Researcher: The target is a response regulatory domain-containing protein from Chloroflexota: MRRLQILFVDNDANVHSRMQQALERDFAVQCVRSIHEAVSYLNAPVLPDILITEVMIGQENGLDLCRYVRGISTLRHLPIMLLTSRTALQDKVAGFSAGADDYVVKPFDPHHLTARIRLLSRIKRIERKASNNPGINA

The starting nanobody is: QVQLVESGGGLVQPGGSLRLSCVDSRSLIDSYFVNWYRQAPGKERELVAALINETTAVYADSVKGRFTISRDNAKNTVYLQMRDLKPEDTAVYYCNLRSPGSRLPTPWGQGTQVTVSS

Backbone model:
Amino acid sequence: MRRLQILFVDNDANVHSRMQQALERDFAVQCVRSIHEAVSYLNAPVLPDILITEVMIGQENGLDLCRYVRGISTLRHLPIMLLTSRTALQDKVAGFSAGADDYVVKPFDPHHLTARIRLLSRIKRIERKASNNPGINA
Amino acid sequence: QVQLVESGGGLVQPGGSLRLSCVDSRSLIDSYFVNWYRQAPGKERELVAALINETTAVYADSVKGRFTISRDNAKNTVYLQMRDLKPEDTAVYYCNLRSPGSRLPTPWGQGTQVTVSS
Repeated sequence: MRRLQILFVDNDANVHSRMQQALERDFAVQCVRSIHEAVSYLNAPVLPDILITEVMIGQENGLDLCRYVRGISTLRHLPIMLLTSRTALQDKVAGFSAGADDYVVKPFDPHHLTARIRLLSRIKRIERKASNNPGINA
Repeated sequence: QVQLVESGGGLVQPGGSLRLSCVDSRSLIDSYFVNWYRQAPGKERELVAALINETTAVYADSVKGRFTISRDNAKNTVYLQMRDLKPEDTAVYYCNLRSPGSRLPTPWGQGTQVTVSS
């Protein structure tokens, strides 16, 4: 069974190093610095199992990436976690409205982040299965 | 099937400009995400620009500030305006759609050759 594949989007290379260290034991982590790179990955034949993105990616808005993913029917069930230092209620509301499934505030505890990733991935797989086969969902 | 035809390439000197066009023969532009790729000799095809909604374009770092992606829905045409061209921009350029119903972009067309030489 292959490891879950994470696409992580953040323009900060130090955060990439910390993310790799925190998650590489349990997951395959692909880090990118821009929405352009994320879109390139999402157009490839093999998709990630979960998208984790910052809200502010340099001058770019990570919520536009969330809306992009939700706007493509074959990607609309892709689990999305926001991982950001932004803590305002308004930012959280905007994140969920853009289609994020989870909102995690930096700094993060690696063990808790791993658990949240596994839970989110499991829940979204169950939701996808239920939407494709309503008889099971009864 | 969606068929996209690229045009507008050519030979230009460094610092020059070109506008590439991509025409959708099936008129399917209403909610599709549009991409421009390029492939230089001996290199893999790379995404250079994408429209990810009506108002937001994203670009490769190597072309940011010099290239502009846009579309004209009345003509079912997407454009890539290229300014301040450099020899490293030499490549075959392809346009491509990301369809809501498909995991993969549309099949590749023939592309249009851009050559920047002094």

Modeller: Every structure and outcome here is a prediction, with no measured affinity behind it.

Researcher: The first mutant combines F33M, I52M and R103L. Binder Phe33 in CDR1 rests on target Tyr68, Gly71 and Ile72, Ile52 in CDR2 on target Asp64 and Tyr68, and Arg103 in CDR3 on target Thr74. What happens?

Modeller: Together they are expected to hurt badly. The nanobody has no reliable placement, so no single edit can be blamed.

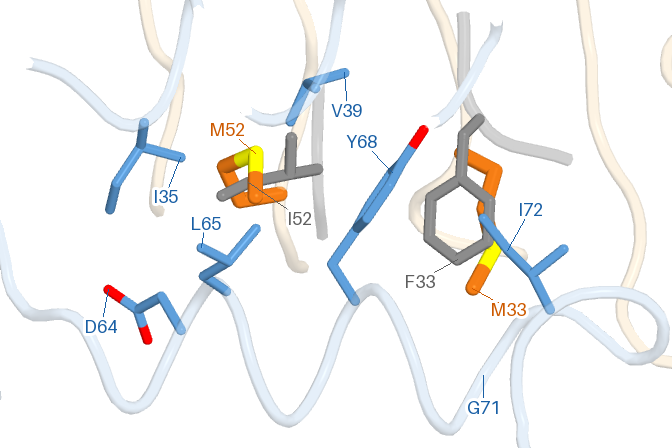
I52M and F33M are shown near target Asp64, Tyr68 and Ile72, with old side chains gray, new ones orange and target residues blue. Only one of the repeated predictions is pictured each time, with dashes for its possible hydrogen bonds; only those that persist from model to model count as bonds in the text.

Researcher: What about N35A, T56H and R103V? Asn35 in CDR1 grazes target Asn43, Thr56 in CDR2 grazes target Asp64, and Arg103 lies against target Thr74.

Modeller: Compared with the start, this set is expected to hurt greatly. No dependable pose emerges, leaving the cause open.

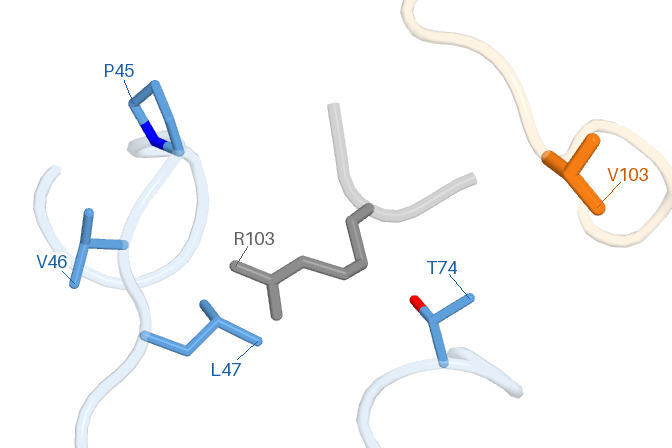
R103V is laid onto the earlier design's pose, near target Pro45, Val46, Leu47 and Thr74.

Researcher: And F33L alone, replacing the ring that meets target Tyr68, Gly71 and Ile72?

Modeller: It is expected to make little difference, so the start remains the incumbent. Leucine keeps the Tyr68 and Ile72 contacts without Gly71, suggesting that a smaller hydrophobic group can cover the important part of this patch.

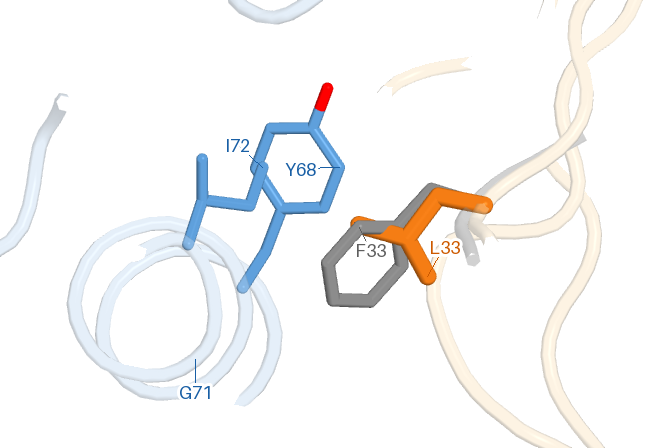
F33L is shown with target Tyr68, Gly71 and Ile72.

Researcher: How about V58I, G101D and S102G? Val58 in CDR2 sits against target Ile35 and His36. In CDR3, Gly101 brushes target Ser73, while Ser102 has no consistent partner.

Modeller: These are expected to hurt. Ile58 additionally reaches target Val39, while Asp101 and Gly102 only skim Ser73. Crowding against the helix or altered loop flexibility might be responsible, but the contacts don't settle it.

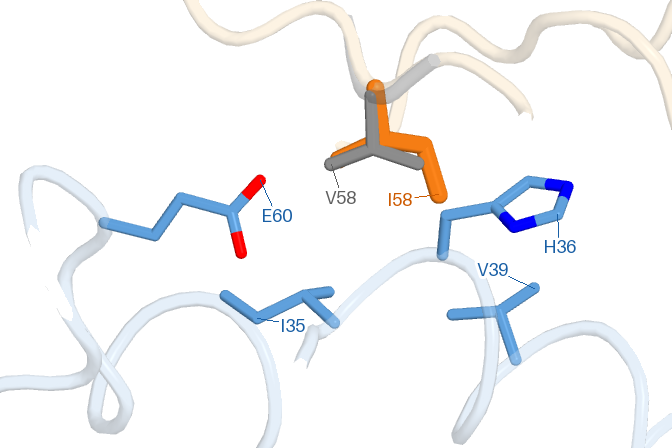
V58I is shown with target Ile35, His36, Val39 and Glu60.

Researcher: F33Y adds a hydroxyl to the ring facing target Tyr68, Gly71 and Ile72. How does it fare?

Modeller: It is expected to help, and this mutant becomes the incumbent. Tyr33 lies against Tyr68 and Ile72, and binder Thr56 now settles onto target Asp64. The hydroxyl shows no hydrogen bond to the target, so the benefit may come from subtly better seating.

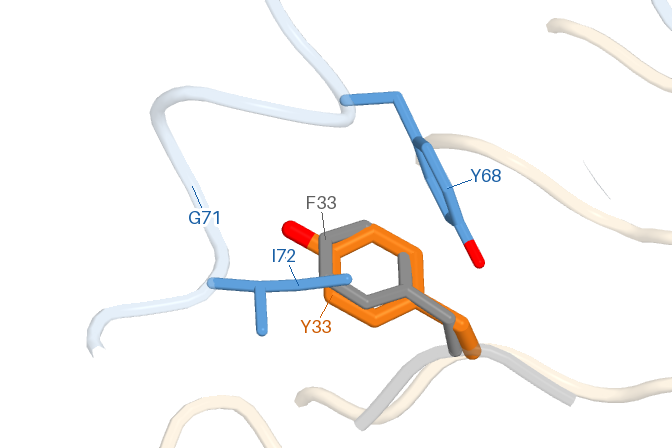
F33Y is shown with target Tyr68, Gly71 and Ile72.

Researcher: Pro100 in CDR3 forms a backbone-to-backbone hydrogen bond with target Ser73. What does P100I do?

Modeller: That edit is expected to hurt severely. Ile100 merely brushes target Gly71, and the Ser73 bond disappears. Binder Thr56 also leaves Asp64, and binder Arg98 loses its hydrogen bond to target Leu42. Isoleucine, branched close to the backbone, may favor an unsuitable loop shape.

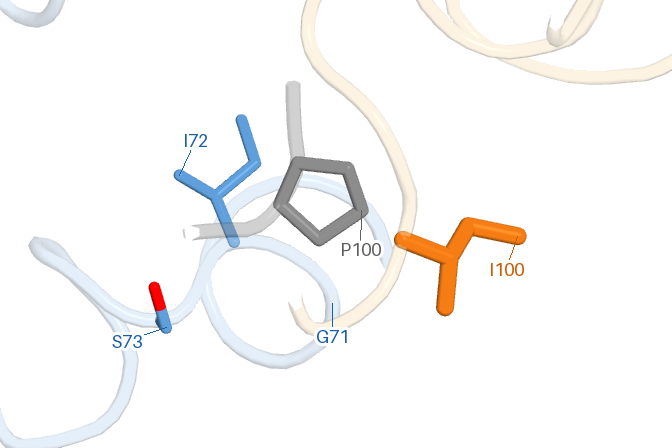
P100I is shown with target Gly71, Ile72 and Ser73.

Researcher: Arg98 in CDR3 hydrogen-bonds to the target's Asn43 and Leu42 backbone, and leans on its Ile72. What about R98N?

Modeller: It is expected to hurt a great deal. Asn98 bonds to target Asn43 and Tyr68, while binder Pro100 gains contact with Leu42 and Asn43 but loses its bond to the Ser73 backbone. The shorter side chain probably lets the loop shift.

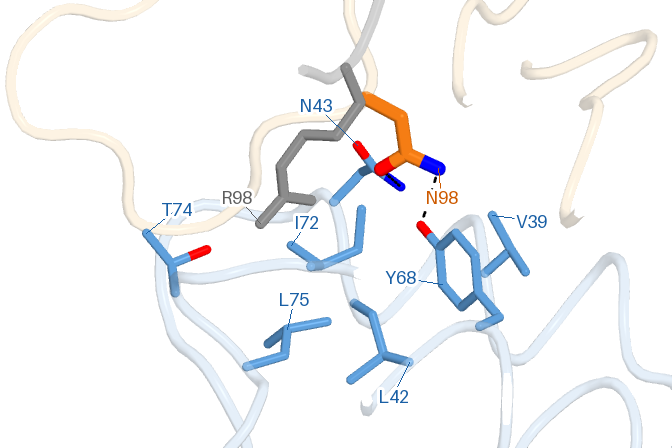
R98N is shown with target Leu42, Asn43, Tyr68 and Ile72.

Researcher: And R98H, at that same bridge between target Leu42, Asn43 and Ile72?

Modeller: Histidine, too, is expected to hurt sharply. It bonds to target Asn43 and Thr74 and still touches Ile72. Binder Gly101 gains a bond to Ser73, but Pro100 loses its backbone pairing there. Both replacements break that pairing, suggesting that arginine's reach or charge holds CDR3 in position.

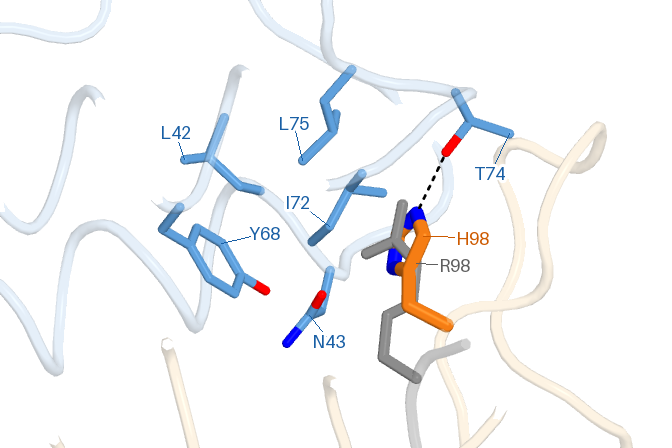
R98H is shown with target Leu42, Asn43, Ile72 and Thr74.

Researcher: Leu104 in CDR3 only skims target Asn43, Ala44 and Pro45. What comes of L104M?

Modeller: Essentially no change is expected, and the incumbent stays. Met104 has no lasting target contact, and binder Thr56 loses its packing against Asp64. Position 104 seems peripheral.

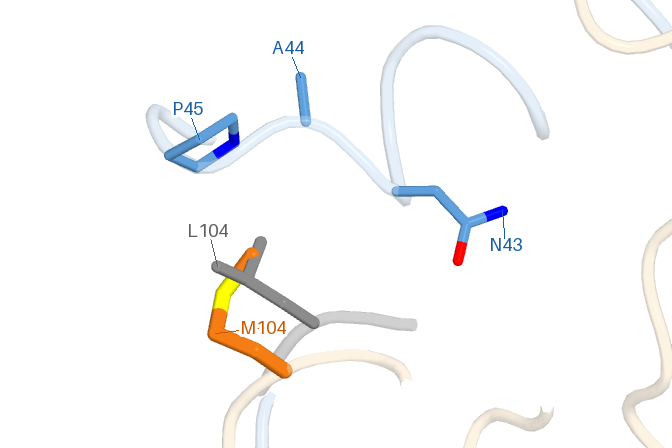
L104M is shown with target Asn43, Ala44 and Pro45.

Researcher: What about Y33H, changing the ring against target Tyr68 and Ile72?

Modeller: This is expected to hurt. His33 touches the same residues, so contacts alone don't explain it. Its smaller, more polar ring may suit this hydrophobic patch less well.

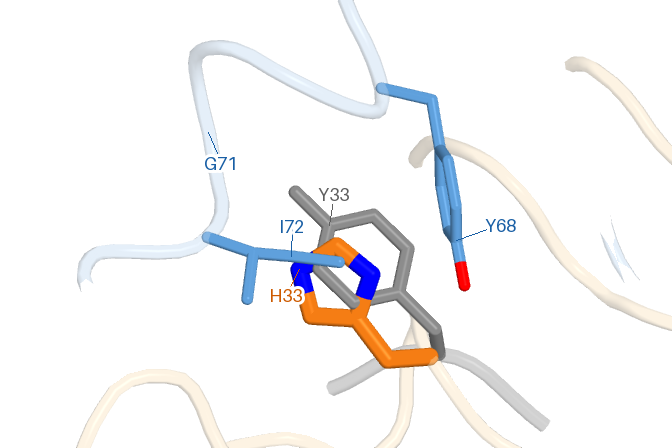
Y33H is shown with target Tyr68, Gly71 and Ile72.

Researcher: Consider Y33L, N35Q, I52M and T56L. In the incumbent, Tyr33 meets target Tyr68 and Ile72, and Asn35 hydrogen-bonds to target Asn43. Ile52 touches target Asp64 and Tyr68, and Thr56 also rests on Asp64.

Modeller: The combination is expected to hurt heavily, and it yields no trustworthy pose. I52M appears in the first mutant too, which makes it suspect, but neither mutant isolates it.

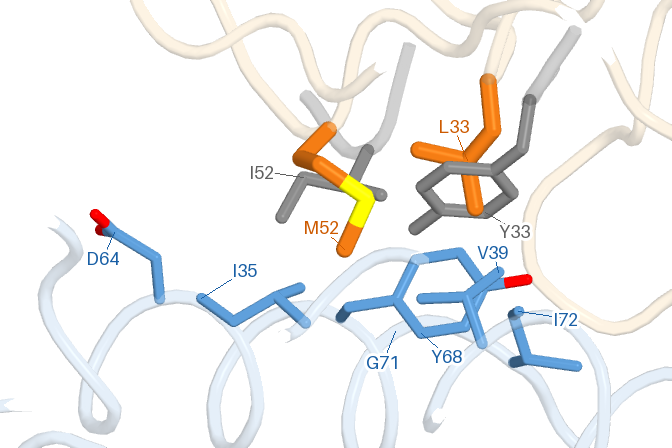
I52M and Y33L are shown with target Asp64, Tyr68 and Ile72.

Researcher: How do N53S, T56K, P100R and R103D fare? In CDR2, Asn53 grazes target Asp64 and Thr56 presses against it. Pro100 pairs with the backbone of target Ser73, and Arg103 now only brushes target Thr74.

Modeller: They are expected to help, and all four carry forward. Lys56 forms a salt bridge with Asp64, though Ser53 and Ile52 lose touch with that residue. Arg100 keeps the Ser73 backbone bond, so proline isn't essential, and Asp103 rests on Thr74. The new charge pair is a plausible reason, but its share can't be separated.

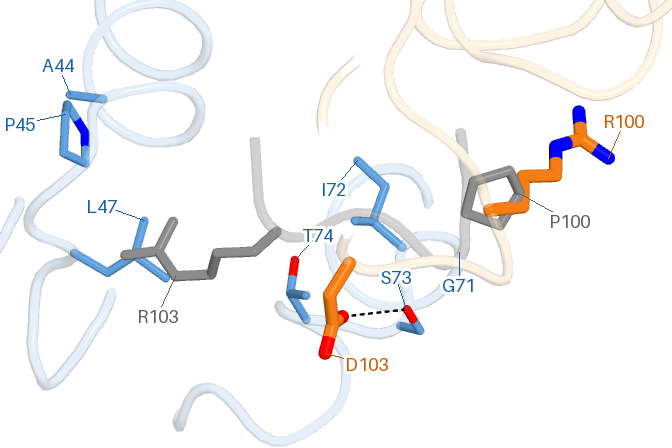
P100R and R103D are shown with target Pro45, Gly71, Ser73 and Thr74.

Researcher: Binder Gly101 makes only glancing contact with target Ser73. What does G101Y do?

Modeller: Tyrosine is expected to help, giving a new incumbent. It hardly touches Ser73 either, but the backbone pairing with that residue passes from binder Arg100 to Ser99. The backbone of framework Ala60 gains a bond to target His36, and Arg98 packs against target Asn43. Binder Asn35 loses its Asn43 bond, and Lys56 its close packing on Asp64. The benefit looks indirect, perhaps because replacing glycine restricts the loop.

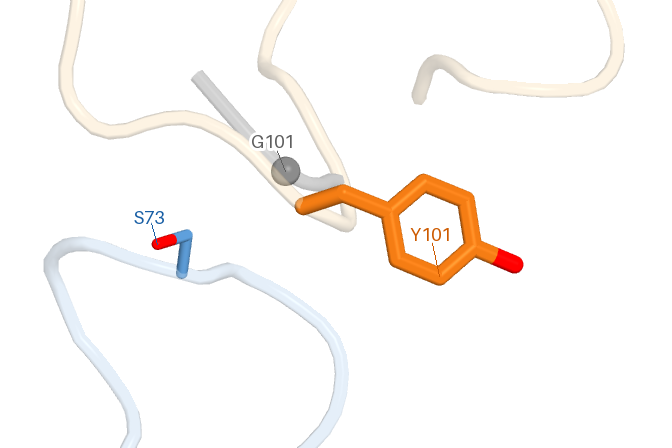
G101Y is shown with target Ser73.

Researcher: And D30S? Asp30 in CDR1 has no regular contact with the target.

Modeller: It is expected to be neutral, so the incumbent keeps aspartate. Ser30 finds no partner either, which probably explains the indifference.

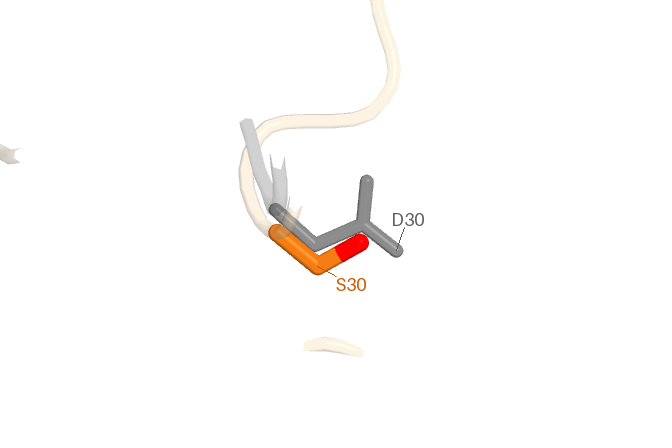
D30S is shown, with no target residue close enough to draw.

Researcher: What about I29L and V34P in CDR1, with T106D in CDR3? None of the old residues touches the target consistently.

Modeller: The trio is expected to help, and it is kept. The new residues also lack steady target contacts. Elsewhere, binder Ile52 regains target Asp64 and Ser99 adds a bond to target Ser73, while binder Asp103 loses Ser73 and Thr74. The edits may reshape the loops, though none can be credited individually.

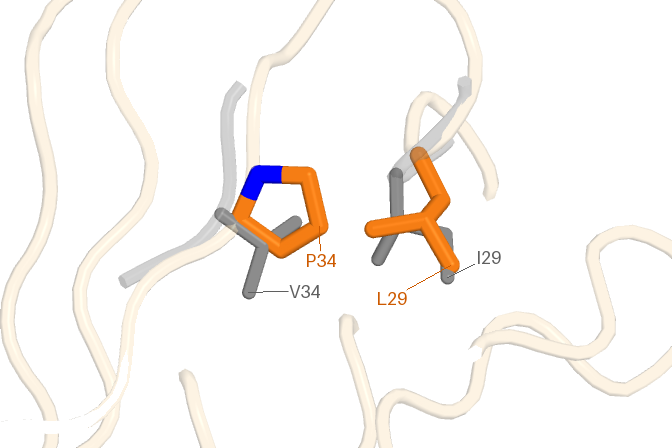
I29L and V34P are shown, with no target residue close enough to draw.

Researcher: Which design is best overall?

Modeller: That last mutant, which carries I29L, F33Y, V34P, N53S, T56K, P100R, G101Y, R103D and T106D. Together these edits are expected to help greatly relative to the start, and the interface is predicted with confidence. Its sequence is: QVQLVESGGGLVQPGGSLRLSCVDSRSLLDSYYPNWYRQAPGKERELVAALISETKAVYADSVKGRFTISRDNAKNTVYLQMRDLKPEDTAVYYCNLRSRYSDLPDPWGQGTQVTVSS

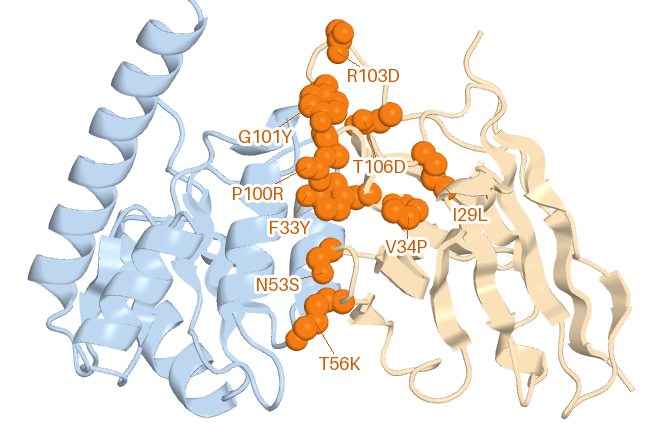
The final complex is shown with the target pale blue, the binder pale orange and side chains that differ from the start as orange spheres.

Researcher: What does this target want from a binder?

Modeller: The predictions favor hydrophobic cover on two helical patches. At target Tyr68, Gly71 and Ile72, tyrosine is the best residue tried at binder position 33, with Ile52 alongside. Around target His36, binder Val58 and framework Leu47 and Ala60 supply the packing, the latter two adding backbone hydrogen bonds.

For the polar contacts, they favor binder Lys56 opposite target Asp64, and the long, charged Arg98 reaching target Asn43, Ile72 and Thr74, with framework Tyr37 also bonding to Asn43. CDR3 does best when its backbone pairs with target Ser73. In the final design Ser99 does this, while Arg100 bonds to target Arg76.

They disfavor histidine at binder position 33, asparagine or histidine at 98, and isoleucine at 100. Combinations that put methionine at 52 or a hydrophobic residue at 103 also fare poorly, although those edits are never assessed alone.